# Interface mutations in an antibody Fv against a PLAT domain-containing protein

A site that mixes charged and nonpolar side chains poses a chemical problem: a binder must cover the nonpolar surface while compensating any charges it removes from water. The helices and loops addressed here, on a PLAT domain-containing protein from Pseudonocardiaceae, formed such a site.

Target sequence: MTDELTTGIASALTEAAPDGWAKVSLTVSATVLAYDYATEIRLADGRSGDIDLPAEVRGGFRELRTRMYEPGRGTWFSAKIVLTPGVAPEFTFNFDEDPKWWPPLHPTTFTRDLETFPRDEQHVPAWLRNLVAQGTQLERERDTPA

Starting Fv: VH: QVQLQESGPGLVKPSETLSLTCTVSGFSISNVRLHWVRQAPGKGLEWLGVIQKDGTTKYNTPFTSRLTISVDTSKNQFSLKLSSVTAADTAVYYCARYDPYDFDHWGQGTLVTVSS VL: EIVLTQSPDFQSVTPKEKVTITCRASQSVHPWLHWYQQKPDQSPKLLIKHVNILDSGIPSRFSGSGSGTDFTLTINSLEAEDAATYYCQQDFRMTYTFGQGTKLEIK

Computed backbone of the complex, before any changes:
């Protein structure tokens, strides 16, 4: 099931790559409320290339994040795909390290994410625990009448 | 997928009660915040009220004496009743779902005209 | 009561120019400030949530910033389809209010 999604993402990204591409790197940082897509394209002549990401790639990563959710363990906060001609697509997923958003996301975005994709306490990294606690406090303030 | 649809009479006589229904699909009413928002012709958006996830309501201050929002979970519907209407209540009425951080889904709106 | 005041009420702009719309709250609402776009005869559409997070599918030419009481929506290179009315909205302290709107037209 996830193999079909990763194959579809890789195919759509390959088709969108500019003529003469030698390497395509896409890094996705994600919470349920915010997705960031960072591309790096190298052309065969050594110059940088450009890409307009297809909706299929964006939608594919959104669906993949949901499907890779493991109850009690959560889902990934960043993913990377690397394409090289003649080489199988290379995917990596970061479940536990701080993706270090810039600009920083408000803490409530992580509170919502952990509610959507719960983790057992042992699988909540300290950086995530801190942000979720801050976000919980901000939500309590929002929902308390003046 | 998440959908909201407003329904009700397009014409209401002055002094009568404006009554609208929002039919929802793709989510459970009991777990979200549901709102009514209106827009008079050529004017801005005006928040009317909300029913909260615990079933309580809150109304915008000018409407507290005339507005009732209610929910029927068995029909996946929530409703608006606005009593004692005047021409000033002529507007497009929207129902909208509020995910805790924003109005993420809106109905298409229905025009209600208050006229003799 | 939290009042949101937008500026300007109306702006006529040339394509490709940078556009800035401001929203001032009568009290601090950060980060509970959102932006919507409304085209004629359409429902409002969410653009930006939590001050600066673009909703899915919103072009990167849109951005938001601000804190406390002062917030800004920026369109970095106006396109013709951006002609619309723009609203800020807050949801702090179980209140829900909209700014009065800013109408953008193409010259």
């Amino acid at each position: 099931m996830t193999d079909e999604l990763t194959t579809g993402i890789a195919s759509a990204l390959t088709e969108a790559a500019p003529d003469g591409w030698a390497k395509v790197s896409l890094t996705v940082s994600a919470t349920v409320l915010a997705y960031d897509y960072a591309t790096e394209i190298r052309l065969a002549d050594g110059r940088s290339g450009d890409i307009d990401l297809p909706a299929e790639v964006r939608g594919g990563f959104r669906e993949l994040r949901t499907r890779m959710y493991e109850p009690g363990r959560g889902t990934w906060f960043s993913a990377k795909i690397v394409l090289t001609p003649g080489v199988a697509p290379e995917f990596t997923f970061n479940f536990d390290e701080d993706p270090k958003w810039w600009p920083p996301l408000h803490p409530t975005t992580f509170t919502r994410d952990l509610e959507t994709f719960p983790r057992d306490e042992q699988h909540v990294p300290a950086w995530l625990r801190n942000l979720v606690a801050q976000g919980t406090q901000l939500e309590r303030e929002r929902d308390t009448p003046a | 997928q998440v959908q909201l649809q407003e329904s009700g009479p397009g014409l209401v006589k002055p002094s009568e009660t404006l009554s609208l229904t929002c039919t929802v699909s793709g989510f459970s009413i009991s777990n979200v915040r549901l709102h009514w928002v209106r827009q008079a012709p050529g004017k801005g958006l005006e928040w009317l009220g909300v029913i909260q996830k615990d079933g309580t309501t809150k109304y915008n201050t000018p409407f507290t004496s005339r507005l009732t929002i209610s929910v029927d979970t068995s029909k996946n519907q929530f409703s608006l009743k606005l009593s004692s209407v005047t021409a000033a209540d002529t507007a497009v009425y929207y129902c909208a779902r509020y995910d805790p951080y924003d109005f993420d889904h809106w109905g298409q709106g229905t025009l209600v005209t208050v006229s003799s | 009561e939290i009042v949101l005041t937008q500026s300007p009420d109306f702006q006529s702009v040339t394509p490709k120019e940078k556009v800035t719309i401001t929203c001032r709250a009568s009290q601090s609402v950060h980060p509970w400030l959102h932006w919507y776009q409304q085209k004629p005869d359409q429902s409002p559409k969410l653009l930006i949530k939590h001050v600066n997070i673009l909703d899915s599918g919103i072009p990167s030419r849109f951005s938001g910033s601000g804190s406390g009481t002062d917030f800004t929506l920026t369109i970095n290179s106006l396109e013709a389809e951006d002609a619309a009315t723009y609203y800020c909205q807050q949801d702090f302290r179980m209140t829900y209010t909209f700014g009065q709107g800013t109408k953008l037209e193409i010259k």

All structures were predicted, and effects on binding were computed from them rather than measured. Binder residues carry the prefix HC (heavy chain) or LC (light chain), target residues have none, and numbering is sequential along each chain.

## LC H30K

For the LC H30K mutant, predicted binding probably persisted unchanged. The CDR-L1 histidine had only grazed H106, and lysine found no stable partner. The starting design was retained.

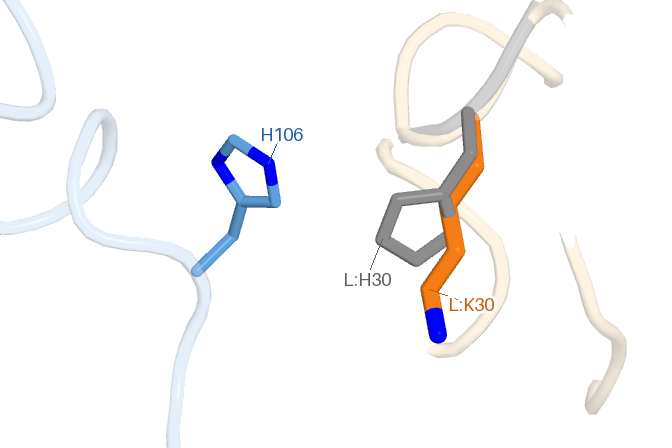
LC H30K near H106, with the old side chain gray, the new one orange and target residues blue. The close-ups each come from a single predicted structure, whose polar contacts are dashed; the description keeps to bonds found in a majority of the models.

## HC R33Q

Here HC R33Q kept modelled binding steady. The CDR-H1 arginine had formed a salt bridge with D143 while lying near the positive R142. Glutamine did neither, so lost attraction and relieved repulsion may have cancelled. The mutation was not kept.

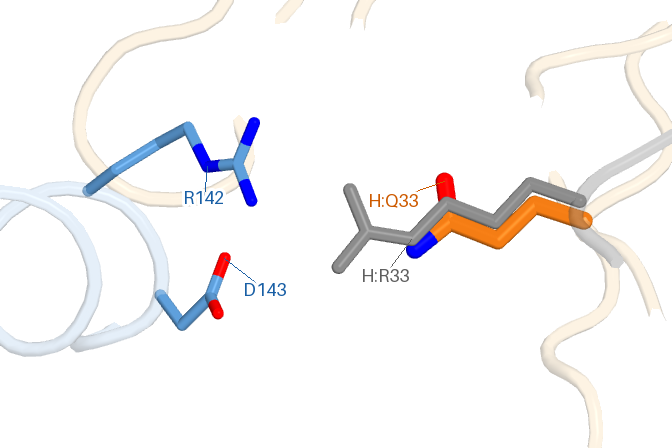
HC R33Q beside R142 and D143.

## LC R93K

The predicted outcome of LC R93K was no real change in binding, and arginine stayed. This CDR-L3 position lost its packing against A146 but retained a main-chain hydrogen bond with R142, which either residue could supply.

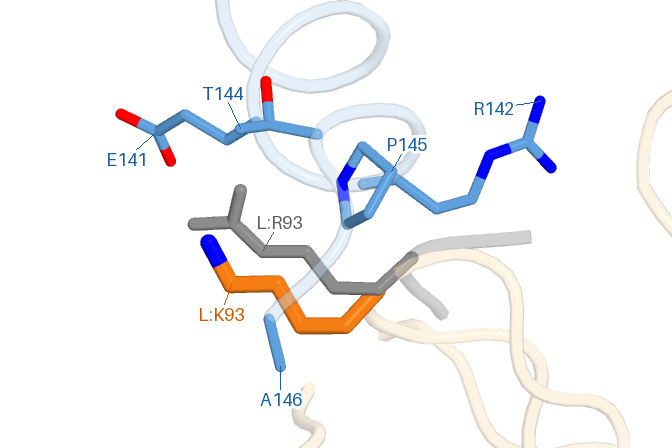
LC R93K with E141, R142 and T144 to A146.

## HC Y98E + LC H30K

Against the best design so far, HC Y98E + LC H30K likely won on computed binding. The CDR-H3 tyrosine had made no lasting contact, whereas glutamate formed a salt bridge with R142, which also gained hydrogen bonds from LC D91 and LC Y96. LC K30 still lacked a partner and had been neutral alone, suggesting that the new charge pair was responsible. Both mutations were carried forward.

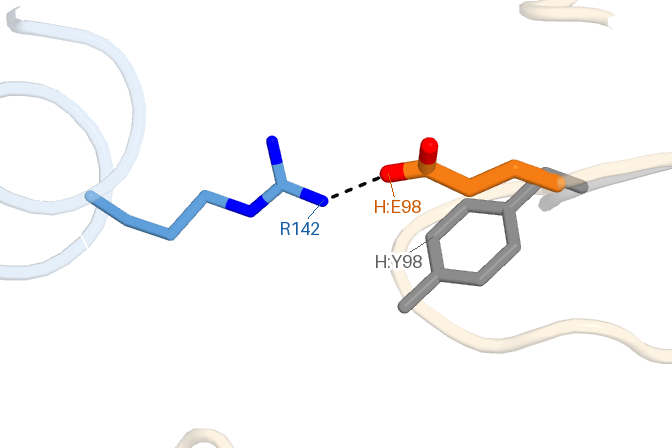
HC Y98E beside R142.

## LC I53Y + LC Y96W

For LC I53Y + LC Y96W, the result was a large predicted loss of binding, and the pair was discarded. The CDR-L2 isoleucine had rested against A34 and L105, and the CDR-L3 tyrosine had hydrogen-bonded to R142. The mutant could not be placed reliably on the target, so crowding by either larger side chain remained conjecture.

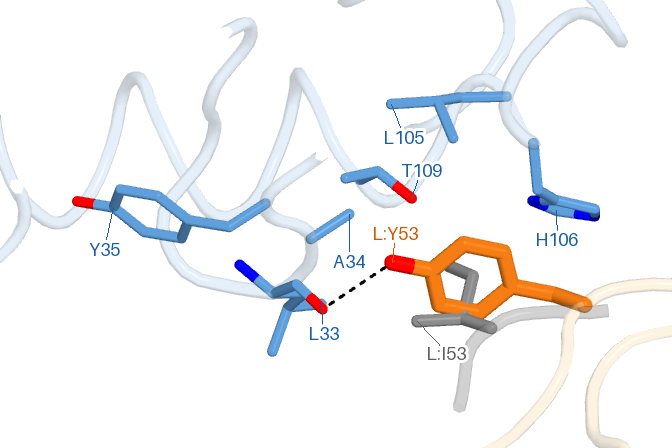
LC I53Y among L33, A34, Y35, L105, H106 and T109.

## HC Y101I + LC R93T

With HC Y101I + LC R93T, expected affinity fell sharply, and neither mutation was kept. The CDR-H3 tyrosine had lain against E139 and R142 and hydrogen-bonded to D143, while the arginine had contacted A146 and the R142 backbone. No dependable binding geometry emerged. Losing the ring was a plausible cause, although β-branched threonine might also have disturbed CDR-L3.

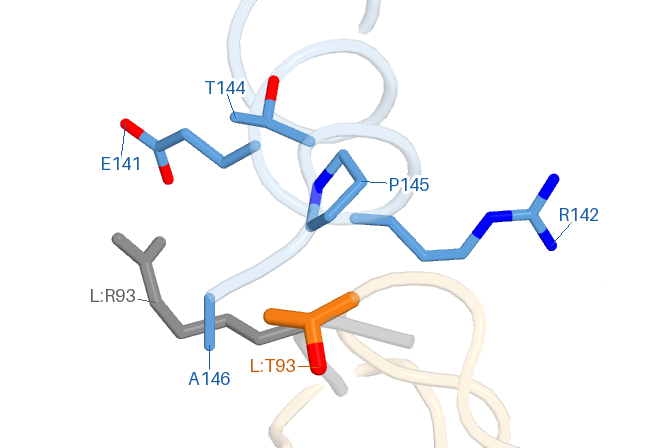
LC R93T with E141, R142 and T144 to A146.

## LC W32Q

For the LC W32Q mutant, predicted binding deteriorated greatly. The CDR-L1 tryptophan had spanned T108, L138, E139 and R142, and without it the binder's position became uncertain. Small, polar glutamine presumably could not replace the broad indole face. Tryptophan was retained.

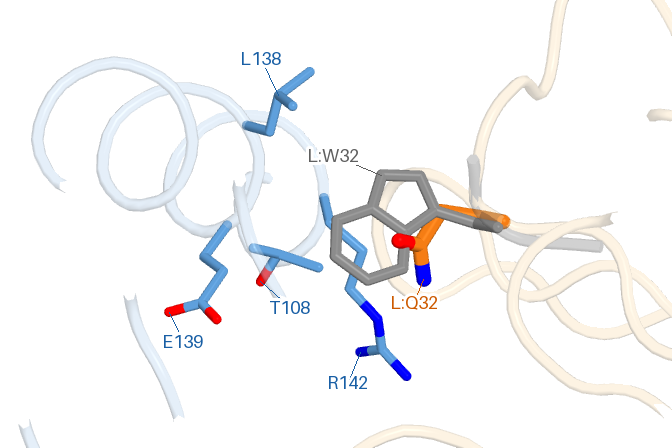
LC W32Q laid onto the earlier design's pose, with T108, L138, E139 and R142.

## HC N31D + HC K58R + HC P100Y

Here HC N31D + HC K58R + HC P100Y raised modelled binding, giving a new best design so far. The CDR-H3 proline had touched only R112. Tyrosine also reached L33 and E139, with hydrogen bonds to E139 and the T108 backbone, and neighbouring HC D99 formed a salt bridge with R112. In CDR-H2, HC R58 added packing against P145, while HC position 31 remained unengaged. The tyrosine offered the richest new contacts, but its share was not isolated.

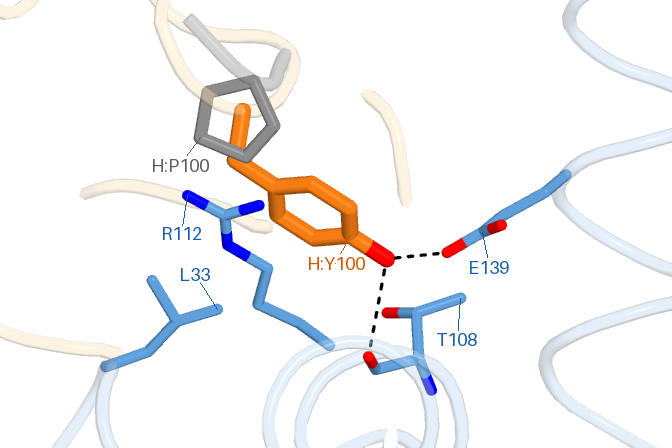
HC P100Y with L33, T108, R112 and E139.

## LC I53W + LC F92E + LC Y96E

The computed outcome of LC I53W + LC F92E + LC Y96E was a severe loss of binding, and all three were dropped. Isoleucine had contacted A34, L105 and T109, phenylalanine had covered E141 and R142, and tyrosine had hydrogen-bonded to R142. The new complex was too uncertain to interpret, although added bulk, lost rings or repulsion near E141 could each have contributed.

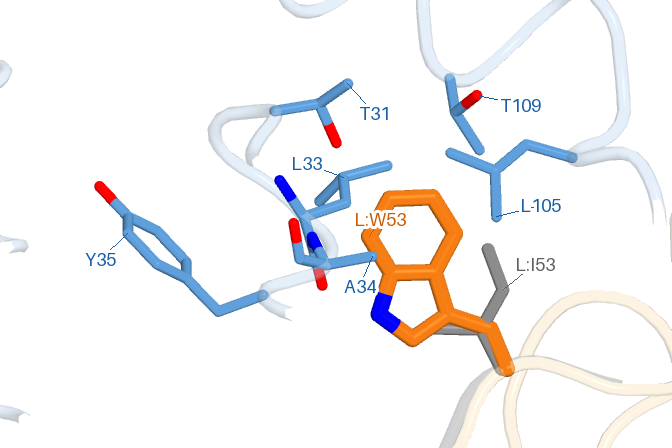
LC I53W laid onto the earlier design's pose, with nearby residues including A34, L105 and T109.

## HC Y100G

Against the best design so far, HC Y100G likely lost on predicted binding. Glycine merely brushed R112, giving up the ring's packing and both hydrogen bonds. This single mutation supported a contribution from the tyrosine, which was kept.

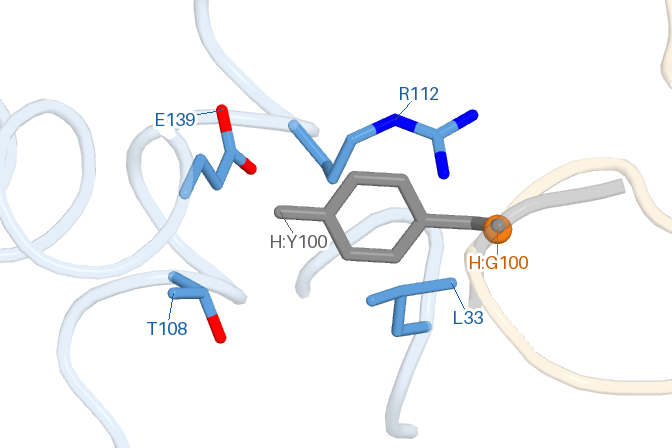
HC Y100G with L33, T108, R112 and E139.

## LC P31G

For LC P31G, the result was a large gain in modelled binding, and the mutation was adopted. Glycine itself touched H106 less than proline had. However, LC K30 now made a backbone hydrogen bond to H106 and a salt bridge with E141, and LC W32 extended onto H106. Removing the rigid proline may have let CDR-L1 settle more favorably. The gain came despite losing the HC D99 salt bridge and both HC Y100 hydrogen bonds.

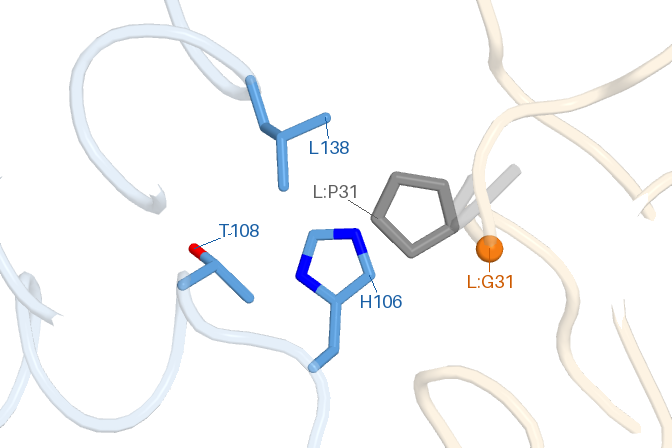
LC P31G with H106, T108 and L138.

## HC Y101F + LC Y96N

With HC Y101F + LC Y96N, expected affinity held steady, and the pair was not adopted. Phenylalanine preserved packing against E139 and R142 and added R112, but lost the hydrogen bond to D143. Asparagine gave up the bond to R142. Both hydroxyls appeared dispensable, although new contacts elsewhere may have compensated.

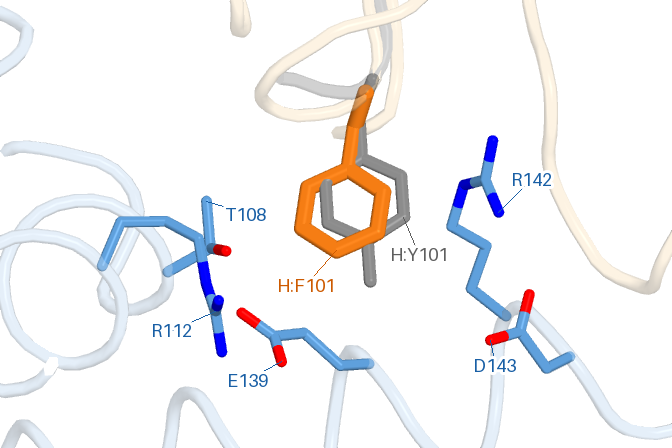
HC Y101F with T108, R112, E139, R142 and D143.

## HC K53P + HC Y100F + LC G31I

For the HC K53P + HC Y100F + LC G31I mutant, predicted binding deteriorated sharply, and it was set aside. HC position 53 had no stable contact before or after, and phenylalanine still met L33 and R112. Isoleucine lay against H106 and T108, but LC K30 lost its bond to H106, and LC K49 and LC H50 lost packing. Altered loop shape in CDR-L1 or CDR-H2 was possible, but the contacts did not settle the cause.

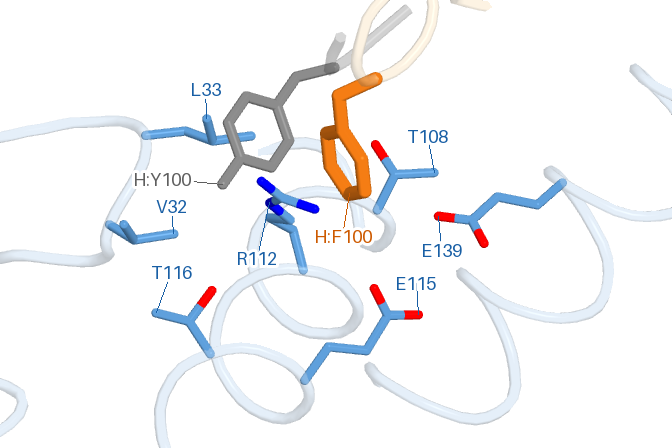
HC Y100F with surrounding residues including L33, T108, R112 and E139.

## LC W32M + LC I53L + LC D91N

Here LC W32M + LC I53L + LC D91N greatly lowered computed binding, and none was kept. Methionine no longer reached T108 or E139, leucine lost L105, and neutral asparagine in CDR-L3 forfeited the salt bridge and backbone hydrogen bond to R142. Any of these losses could have mattered.

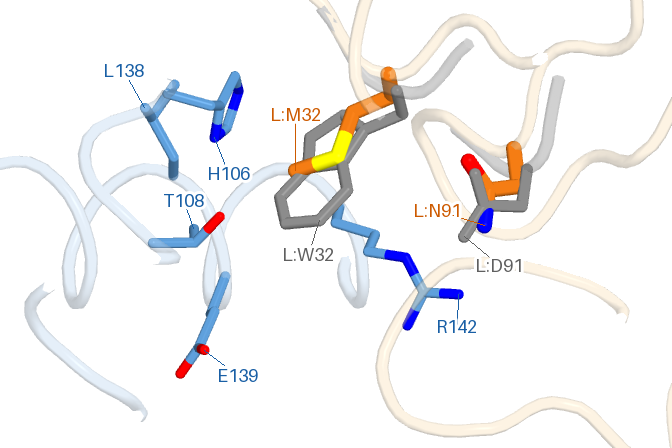
LC W32M + LC D91N with H106, T108, L138, E139 and R142.

## The resulting design and the preferences of the site

The best design overall combined HC N31D + HC K58R + HC Y98E + HC P100Y + LC H30K + LC P31G. It was predicted to bind far better than the start, through a confidently modelled interface.

Final Fv: VH: QVQLQESGPGLVKPSETLSLTCTVSGFSISDVRLHWVRQAPGKGLEWLGVIQKDGTTRYNTPFTSRLTISVDTSKNQFSLKLSSVTAADTAVYYCAREDYYDFDHWGQGTLVTVSS VL: EIVLTQSPDFQSVTPKEKVTITCRASQSVKGWLHWYQQKPDQSPKLLIKHVNILDSGIPSRFSGSGSGTDFTLTINSLEAEDAATYYCQQDFRMTYTFGQGTKLEIK

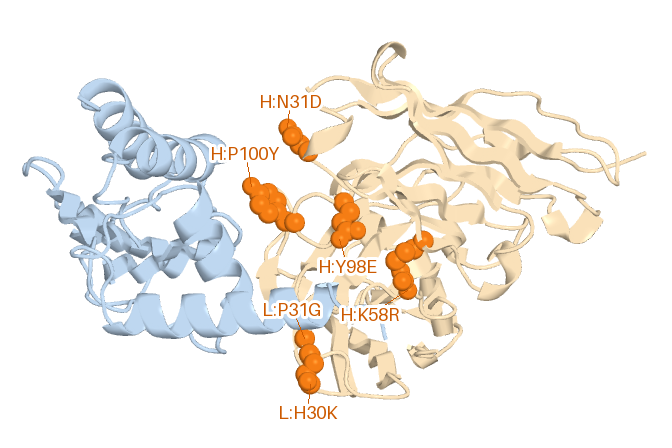
The final complex, with the target pale blue, the binder pale orange and side chains that differ from the start as orange spheres.

The predictions favored a binder that surrounded R142 with carboxylates at HC 98 and LC 91, aromatic rings at LC 32, LC 92 and HC 101, and main-chain hydrogen bonds from LC 93 and LC 94. They also favored tyrosine at HC 100 against L33 and R112, and glycine at LC 31 beside a lysine able to reach E141. Single mutations gave the clearest support for LC W32, LC G31 and HC Y100.

Glutamine at HC 33, lysine at LC 93 and the pair HC Y101F + LC Y96N were tolerated. The predictions disfavored removing the rings at LC 32 or HC 100. Less certainly, because other mutations accompanied them, they also argued against large aromatics at LC 53, isoleucine at LC 31 or HC 101, a neutral LC 91, and further acids at LC 92 and LC 96.